A nanobody against a Xanthomonas oryzae methyltransferase

A tryptophan in a loop near the target's C-terminus was the landmark of this site, with several binder side chains gathered around it. The target was calmodulin-lysine N-methyltransferase from Xanthomonas oryzae, possibly a single domain of it, and the binder was a nanobody. Every structure and outcome here reflects a model's prediction, with nothing measured at the bench.

Target sequence: MVFEKVFQGRLFGQVWPAGQLLAEAMATRAIEGKRILELGCGLGLASLVLRRRGADVVASDYHPLAEVFLAYNAALNALKSVPYRRLDWDAGAQNMGQFDMIIASDVLYETRHASMLAKLIPELAKPSCEIVISDPGRGNANALRACWPTSASR

Starting binder sequence: QVQLQESGGGLVQAGGSLRLTCALSERSFSLDVMGWFRQPPGKEREFVASLEVADGETHYTDSVKGRFTISRDNAENTLYLQMNSLKTEDTAVYYCAALRMRPSGLIVMSFYWGQGTQVTVSS

Co-folded model of the target and the binder:
């Protein structure tokens, strides 16, 4: 239902509410001239929306099957493949380059993820970078910790 | 477009002091957090200090607590890092950074950082 409003097509897999909200935002957000990275892409719904719009997007996840599902869903909708990088947040930026926009959904559900993102984002951000996070049930304090590590990063 | 410009770096003897300055290009721009990062030779960029604009709360990485002080001048839209009792381990490129948050259904943040200024602490 919500998927049909955001992405007219077929998706193999399950999409959570935070992923839908992020994808809705990516359907209308300004993308001209921006290099975009999705962290923890899962099925890659937001990346697929961006790909359909012709955006310069790279999807990333740790799980090895994420690339397979992303490629399958791109093909299912007659989209060119979405560039993909496996990214282990513990290993740092891993030669990813830098981005004008970083997007993520449902990535703050464990406290250690906020501290990992806070260390990772400065490595991935161009000197001016927009970060868009869809996170169900977490307040602004958690989002701030995700972007600004402290010595007590938890 | 917000631009950050660091200054005040240089060569200093261990035990000495330096004050880094970060000027913003746009005075009317509202920010939520300002801070400093550093990249030691051959290492990843790491957090040094931050200041929350609304209440002035500060945070420091453990290795600089008691030696470094982050502060800002609201009238000049300038951030400072006072570095005392410098050690050779403090040698790094220091980056000013800023964060603007726009919470509205989504968490939307704008992150900015400058070109960096070299600090070299000799023994």
């Amino acid at each position: 239902m919500v998927f049909e409003k955001v992405f007219q097509g077929r998706l193999f897999g399950q999409v959570w509410p935070a992923g839908q909200l992020l994808a809705e935002a990516m359907a209308t957000r300004a993308i001209e001239g921006k290099r975009i990275l999705e962290l923890g892409c899962g099925l890659g719904l937001a990346s697929l929306v961006l790909r359909r719009r012709g955006a310069d997007v790279v999807a990333s996840d740790y799980h090895p099957l994420a690339e397979v599902f992303l490629a399958y869903n791109a093909a299912l909708n007659a989209l060119k493949s979405v560039p993909y990088r496996r990214l282990d947040w513990d290993a740092g930026a891993q030669n990813m380059g830098q981005f004008d926009m970083i997007i993520a959904s449902d990535v703050l559900y464990e406290t250690r993820h906020a501290s990992m993102l806070a260390k990772l984002i400065p490595e991935l951000a161009k000197p001016s970078c927009e970060i868009v996070i869809s996170d169900p049930g977490r307040g602004n304090a958690n989002a701030l910790r995700a972007c600004w590590p402290t010595s007590a990063s938890r | 477009q917000v631009q950050l410009q660091e200054s005040g770096g240089g060569l200093v003897q261990a035990g000495g002091s330096l004050r880094l300055t970060c000027a913003l290009s746009e005075r009317s721009f509202s920010l939520d957090v300002m801070g400093w990062f550093r990249q030691p030779p051959g290492k990843e960029r790491e957090f040094v200090a931050s200041l929350e604009v609304a209440d002035g709360e500060t945070h420091y990485t453990d290795s600089v607590k008691g030696r470094f002080t982050i502060s800002r001048d609201n009238a000049e839209n300038t951030l400072y890092l006072q570095m005392n009792s410098l050690k050779t381990e403090d040698t790094a490129v220091y980056y000013c950074a800023a964060l603007r948050m726009r919470p509205s259904g989504l968490i939307v943040m704008s992150f900015y950082w400058g070109q960096g200024t070299q600090v070299t602490v000799s023994s």

Numbering runs sequentially along each chain, with no antibody scheme. At the start, the binder's CDR3 loop paired backbone to backbone with target strand residues Cys129, Ile131 and Ile133, while binder Val33, Phe37, Ala97, Leu99 and Phe111 surrounded the tryptophan, Trp148. Each candidate was built from and compared with the baseline, the best design so far. Mutated residues always belong to the binder.

1. The Ser28→Thr/Val33→Asn/Ile107→Leu/Met109→Ile variant's predicted affinity increased. Positions 107 and 109 kept their backbone hydrogen bonds to the target strand. Ile109 added target Cys147 to its Ile131 contact, and the side chain at 107 moved from target Ile133 to Ala143. Asn33 lay against Trp148 as valine had, while position 28 remained without a steady contact. Better hydrophobic filling beside the strand may have helped, though no mutation was isolated. All four entered the baseline.

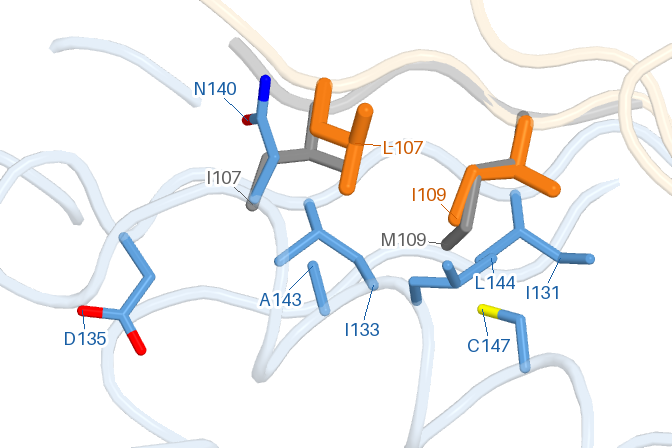
Ile107→Leu and Met109→Ile near target Ile131, Ile133, Ala143 and Cys147, with old side chains gray, new ones orange and target residues blue. Each close-up shows one of several predicted models, with close polar atoms joined by dashes; some don't hold up in repeat predictions, and the text doesn't count them.

2. Leu99→Gln/Leu106→Val/Leu107→Ile/Phe111→Met produced much looser predicted binding than the baseline. Phe111 had bridged target Pro122, Ala125 and Trp148 while bonding to the Cys129 backbone. Met111 touched only Trp148 and Pro149, and the binder shifted. Val106 added target Ala25, Ile107 lost Ala143, and Gln99 stayed on Trp148. A flexible methionine may have anchored the loop less well than a flat ring.

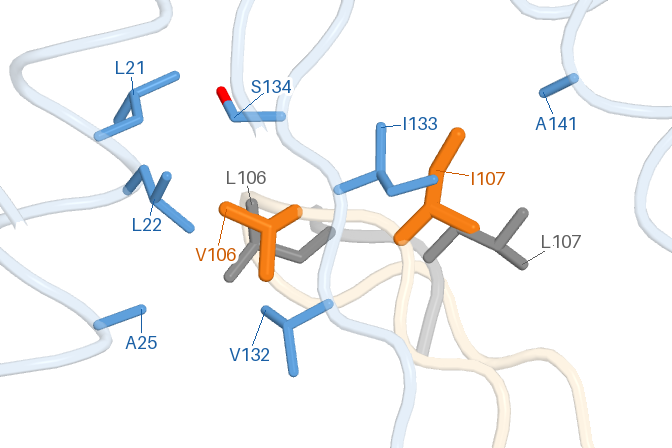
Leu106→Val and Leu107→Ile near target Leu21, Ala25, Val132 and Ile133.

3. For Leu99→Val/Leu106→Met/Ile109→Val/Phe111→Ile, predicted affinity went sharply down. The strand pairing slipped by two residues: Val109 bonded to target Ile133 instead of Ile131, and Ile111 to Ile131 instead of Cys129. Met106 left Val132 and Ser134, reaching Pro17 and Ala18. Backbone bonds accept many sequences, so the original side chains had probably helped set the register.

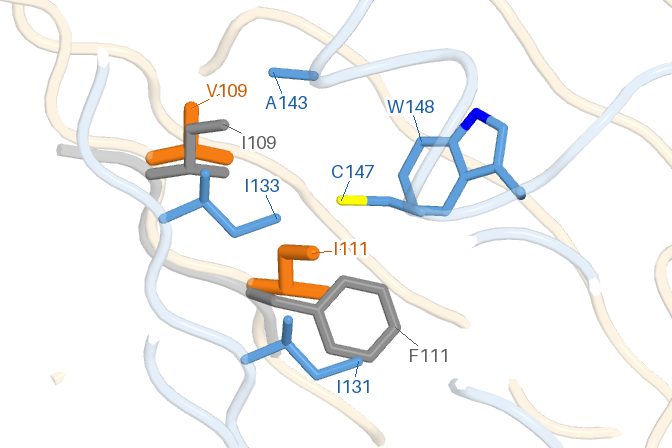
Phe111→Ile and Ile109→Val near target Ile131, Ile133 and Trp148, with the old binder laid onto the new pose.

4. The Ala98→Phe/Leu106→Ile/Leu107→Tyr/Ile109→Leu variant was compared with the baseline, and its predicted binding was judged far worse. It could not be placed reliably, so its contacts offered no explanation. Three mutations altered the aliphatic stretch along the target strand, and the other put a large ring where alanine had just grazed Trp148. Crowding was one possibility.

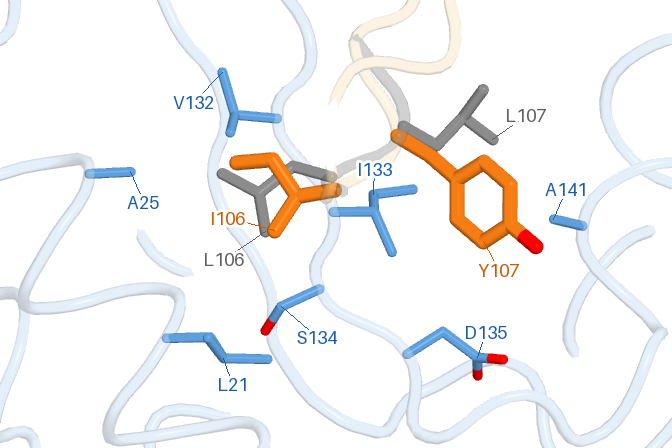
Leu107→Tyr and Leu106→Ile near target Leu21, Val132, Ile133 and Ser134.

5. With Gly35→Asp/Pro103→Ile/Ile109→Pro/Tyr112→Arg, engagement was expected to be severely impaired. No dependable pose emerged. Proline lacks the amide hydrogen used in strand pairing, making it a poor prospect where Ile109 had bonded to target Ile131. Asp35 also brought a charge to a position beside Trp148. Either could have contributed.

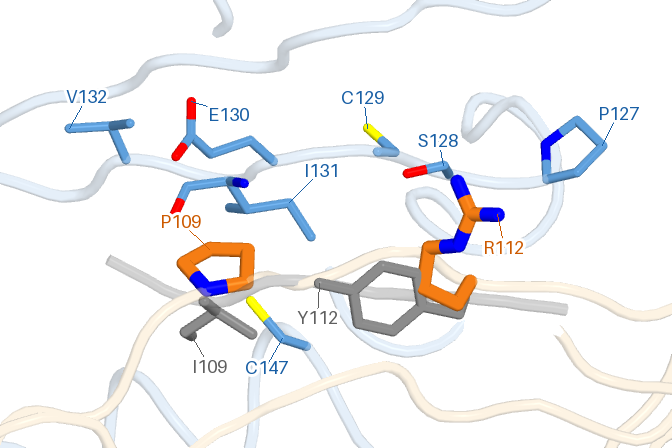
Ile109→Pro and Tyr112→Arg near target Ser128 and Ile131, with the variant laid onto the earlier design's pose.

6. The binder with Ala98→Leu/Ile109→Ser/Phe111→Val fell far short of the baseline in predicted binding, and its placement was again uncertain. Ile109 had covered target Ile131 and Cys147, while Phe111 had spanned Pro122, Ala125 and Trp148. Shrinking both, and making one polar, plausibly left too little hydrophobic surface for this patch.

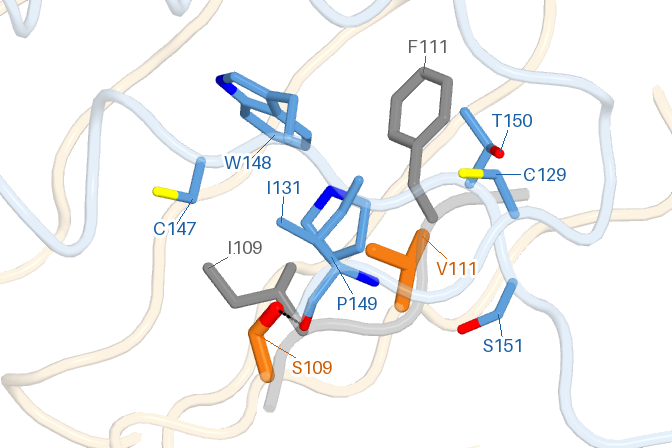
Phe111→Val and Ile109→Ser near target Cys129, Ile131, Cys147 and Trp148.

7. The Met34→Arg/Gly35→Lys/Leu99→Ile/Ile109→Phe variant's computed affinity decreased greatly, leaving no trustworthy arrangement to inspect. Met34, Gly35 and Leu99 had all bordered target Trp148. Two long, charged side chains could be costly to bury there, and Phe109 added bulk at the strand, but the cause remained unresolved.

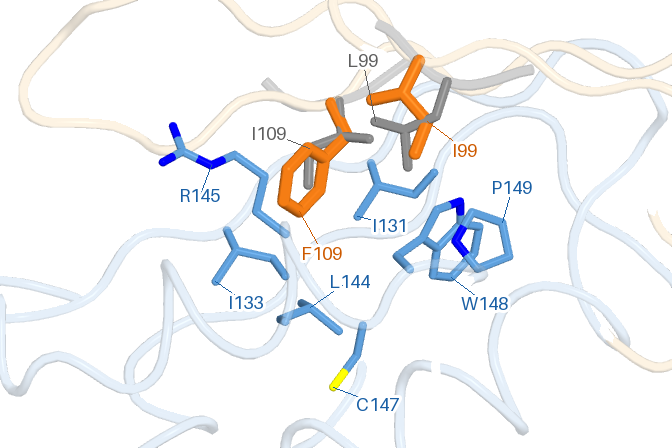
Ile109→Phe and Leu99→Ile near target Ile131, Leu144 and Trp148.

8. Asn33→Lys/Ser50→Asn/Leu107→Arg/Tyr112→Phe gave far looser modelled binding. Arg107 kept its backbone bond and traded contact with target Ala143 for a salt bridge to Asp135. Lys33 and Phe112 kept their partners, but Asn50 only brushed Trp148, which serine had rested against. Binder Phe37 lost target Pro122, and Phe111 exchanged Ala125 for Ile131. The new charge pair apparently could not offset the other changes.

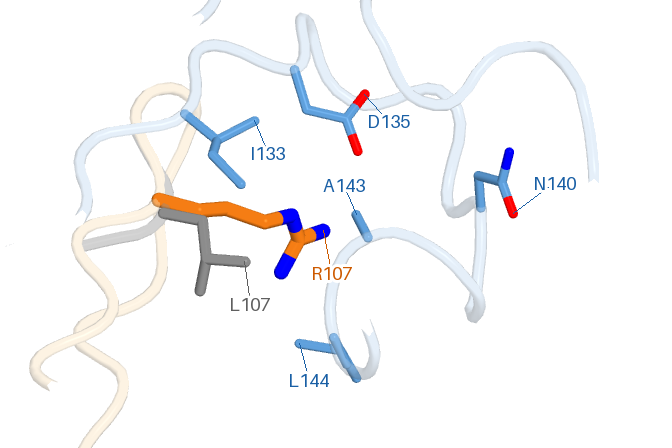
Leu107→Arg near target Ile133, Asp135 and Ala143.

9. For Leu31→Ile/Asp32→Ser/Gly35→Ile/Pro103→Arg, predicted affinity went up. Ile35 rested against target Trp148, which glycine had hardly reached, and Arg103 formed a salt bridge with Asp135 from a previously unengaged position. Ser32 grazed target Arg145, while Ile31 made no steady contact. Binder Asn33 gained a hydrogen bond to the Arg145 backbone and Phe111 reached Ile121, although Phe37 left Trp148.  Covering the tryptophan and reaching Asp135 without sacrificing Leu107 may both have helped. All four mutations were carried forward.

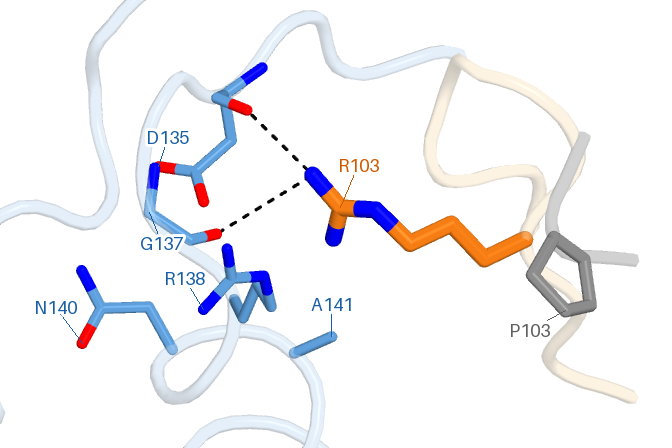
Pro103→Arg near target Asp135, Gly137 and Arg138.

10. Against this new baseline, the Met34→Val/Gly105→Lys/Ser110→Asn variant's predicted binding was judged better. Lys105 lay against target Leu21, where glycine had made only a glancing contact. Lysine's long hydrocarbon stem can cover a leucine while its charge stays in water. Asn110 lightly touched target Cys129 and Glu130, and Val34 had no steady partner. The credit could not be divided, and all three mutations joined the baseline.

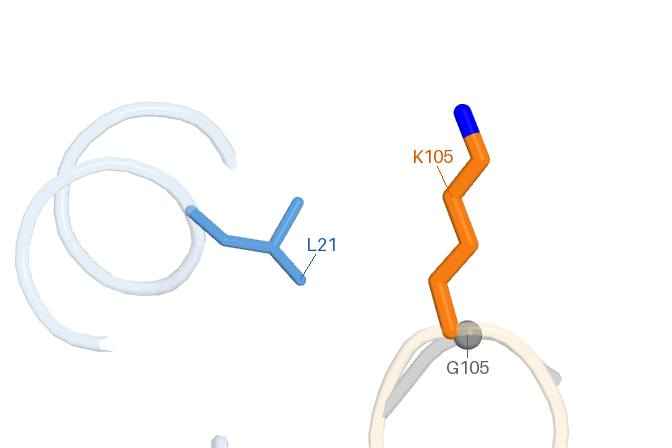
Gly105→Lys beside target Leu21.

11. With Ile31→Phe/Glu52→Asp/Met101→Ile/Phe111→Met, engagement was predicted to be impaired. Met111 kept the Cys129 backbone bond and Trp148 contact but lost target Ile121, Pro122 and Ala125. Met101 had reached Leu144, Arg145 and Trp148, whereas the shorter Ile101 touched only Arg145. Asp52 preserved the salt bridge to Arg145, and Phe31 made no steady contact. Thinner hydrophobic coverage seemed the likeliest cost.

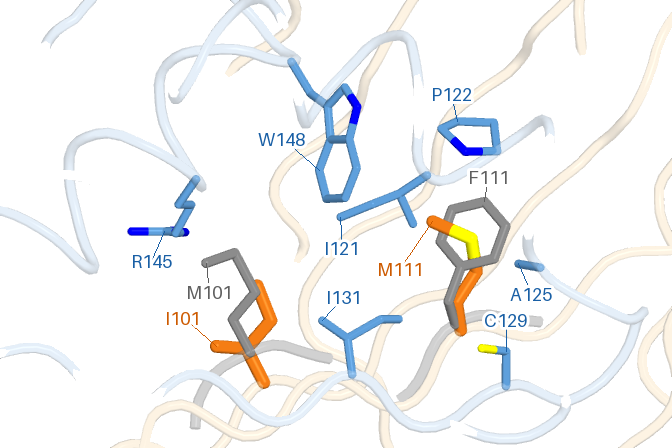
Phe111→Met and Met101→Ile near target Ile121, Pro122, Arg145 and Trp148.

12. The binder with His59→Val/Ile109→Tyr/Phe111→Leu/Tyr112→Pro was predicted to underperform the baseline by a wide margin. Its pose was too uncertain to explain why. Ile109 and Phe111 had both touched target Trp148 while pairing with the strand. Both changed shape, and Pro112, replacing a tyrosine on target Ser128, would have constrained the adjoining backbone.

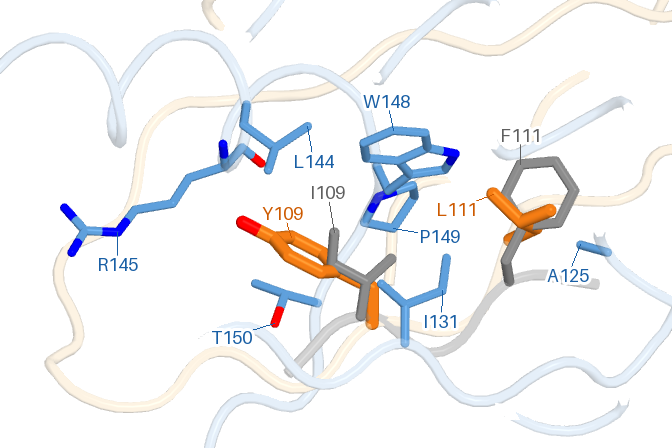
Phe111→Leu and Ile109→Tyr near target Ala125, Ile131 and Trp148.

13. The Ile35→Gln/Ser50→Tyr/Arg103→Ser/Ile109→Phe variant's predicted affinity decreased steeply. Phe109 stayed paired with target Ile131 but touched Leu144 instead of Trp148. Gln35 only skimmed Trp148, and binder Asn33 lost both that residue and the Arg145 backbone. Ser103 lacked the hydrogen bond that arginine made to the Asp135 backbone in this baseline, and Tyr50 added no firm contact. The enclosure around the tryptophan appeared to have loosened.

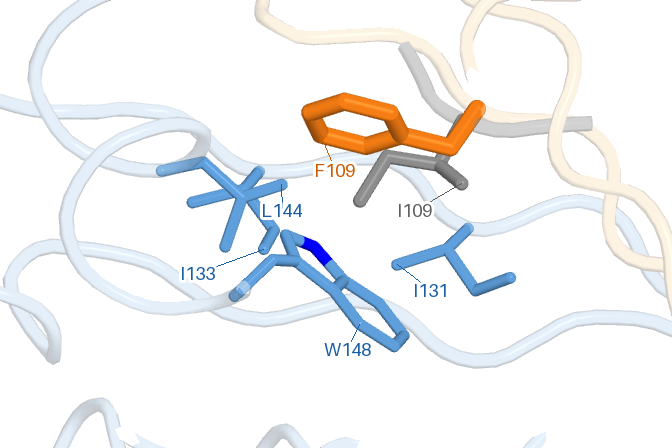
Ile109→Phe near target Ile131, Ile133, Leu144 and Trp148.

14. Ile35→Leu/His59→Gln/Arg103→Gln/Ile109→Trp produced much weaker computed binding. Trp109 touched target Ile131, Ile133 and Leu144 but not Trp148, and Leu35 moved from Trp148 to Pro149. Gln59 left Pro149, and Gln103 lost the bond to Asp135. Binder Asn33 again lost its hold, suggesting that extra bulk along the strand did not compensate for releasing the tryptophan.

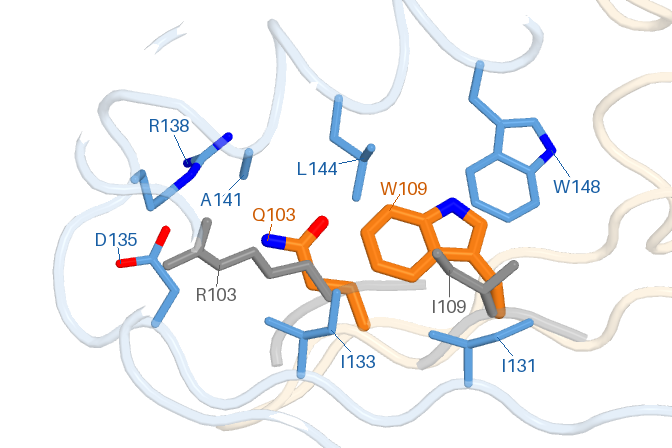
Ile109→Trp and Arg103→Gln near target Ile131, Asp135, Leu144 and Trp148.

15. For Ser50→Asn/His59→Phe/Ile109→Trp, predicted affinity dropped a long way. Trp109 again exchanged target Trp148 for Leu144, Phe59 moved from Pro149 to Thr150 and Ser151, and Asn50 just grazed Trp148. Although unchanged, binder Asn33 and Arg103 lost their hydrogen bonds to the target backbone. A large ring at 109 may have wedged neighbouring contacts apart, though it was never tested alone.

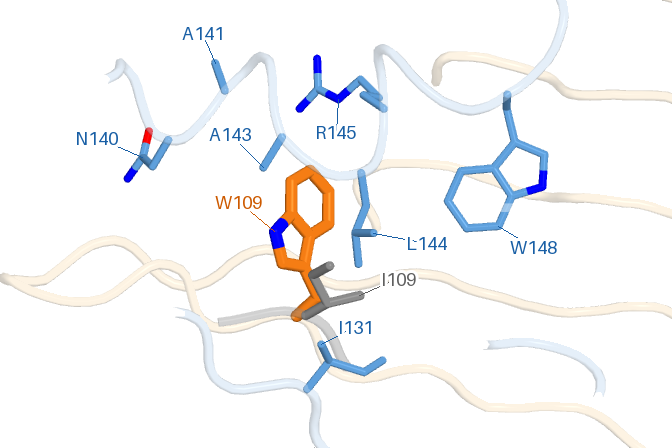
Ile109→Trp near target Ile131, Leu144, Arg145 and Trp148.

16. The Ile35→Thr/Ser50→Asp/Val108→Arg/Tyr112→Asn variant's modelled binding was judged far worse than the baseline's. Thr35 and Asn112 replaced side-chain packing with hydrogen bonds to target Trp148 and Ser128, respectively, and Asp50 settled against Pro149. Arg108 formed a salt bridge with Glu130, which valine had simply touched, but also approached the positive Arg29. That repulsion and the cost of stripping water from polar groups may have outweighed the new bonds.

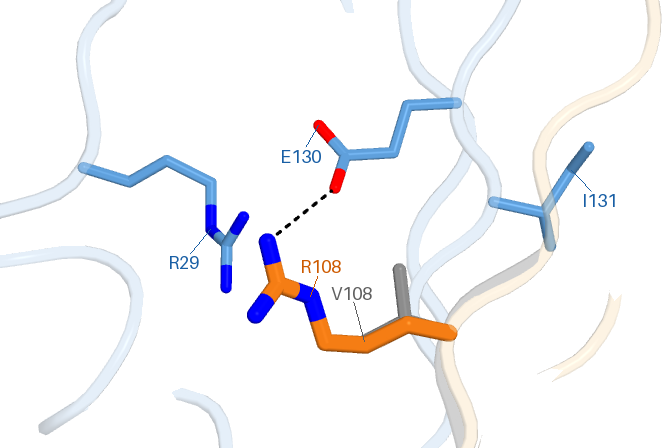
Val108→Arg near target Arg29, Glu130 and Ile131.

17. With Ile35→Gly/Leu106→Val/Val108→Thr/Phe111→Trp, engagement was expected to be weakened. Trp111 spread across target residues including Ile131, Trp148 and Pro149 and hydrogen-bonded to the Cys147 backbone, but lost Ile121, Pro122 and the Cys129 pairing as the binder shifted. Gly35 scarcely reached Trp148, Val106 traded Leu21 for Ala25, and Thr108 bonded to Arg29. Broader contact from the larger ring apparently did not replace the earlier fit.

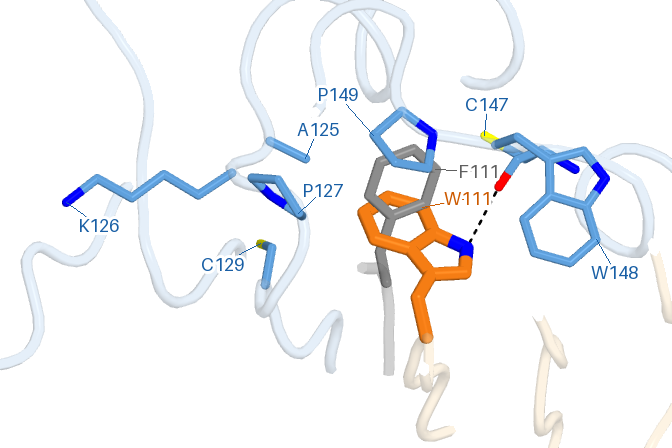
Phe111→Trp near target Ala125, Cys129, Cys147 and Trp148.

Candidate 10 was the best design overall, combining its own mutations with those of candidates 1 and 9. It was predicted to bind far better than the starting nanobody, and its interface was modelled with confidence.

Final binder sequence: QVQLQESGGGLVQAGGSLRLTCALSERTFSISNVIWFRQPPGKEREFVASLEVADGETHYTDSVKGRFTISRDNAENTLYLQMNSLKTEDTAVYYCAALRMRRSKLLVINFYWGQGTQVTVSS

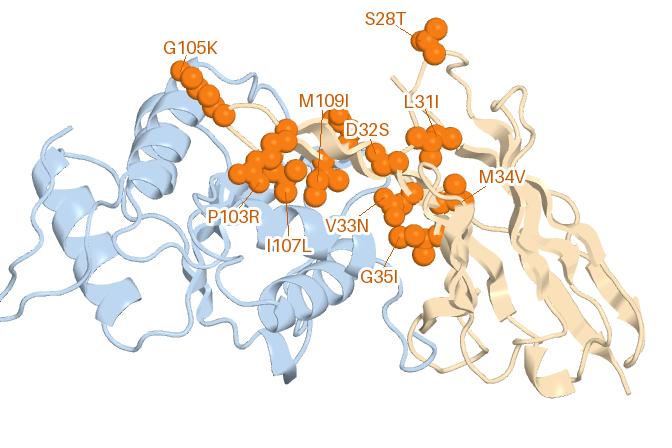
The whole final complex, with the target pale blue, the binder pale orange and side chains that differ from the start as orange spheres.

The predictions favored a CDR3 paired in register with target Cys129, Ile131 and Ile133, together with a largely hydrophobic enclosure of Trp148 by binder Ile35, Leu99, Met101, Ile109 and Phe111. Position 109 did best with a medium-sized, branched isoleucine, and 111 with a phenylalanine reaching target Ile121, Pro122 and Ala125. Every candidate that replaced Ile109 or Phe111 fared worse, always with other mutations present. Aliphatic Leu106, Leu107 and Val108 lined the strand, with Lys105 covering target Leu21.

Around that core, the favored polar contacts ran from binder Asn33 and Glu52 to target Arg145, and from Arg103 to Asp135. The predictions argued against proline in the pairing strand, large rings or small side chains at 109, polar or charged residues at 35, and arginine at 107 or 108, where new salt bridges came with poorer predicted binding.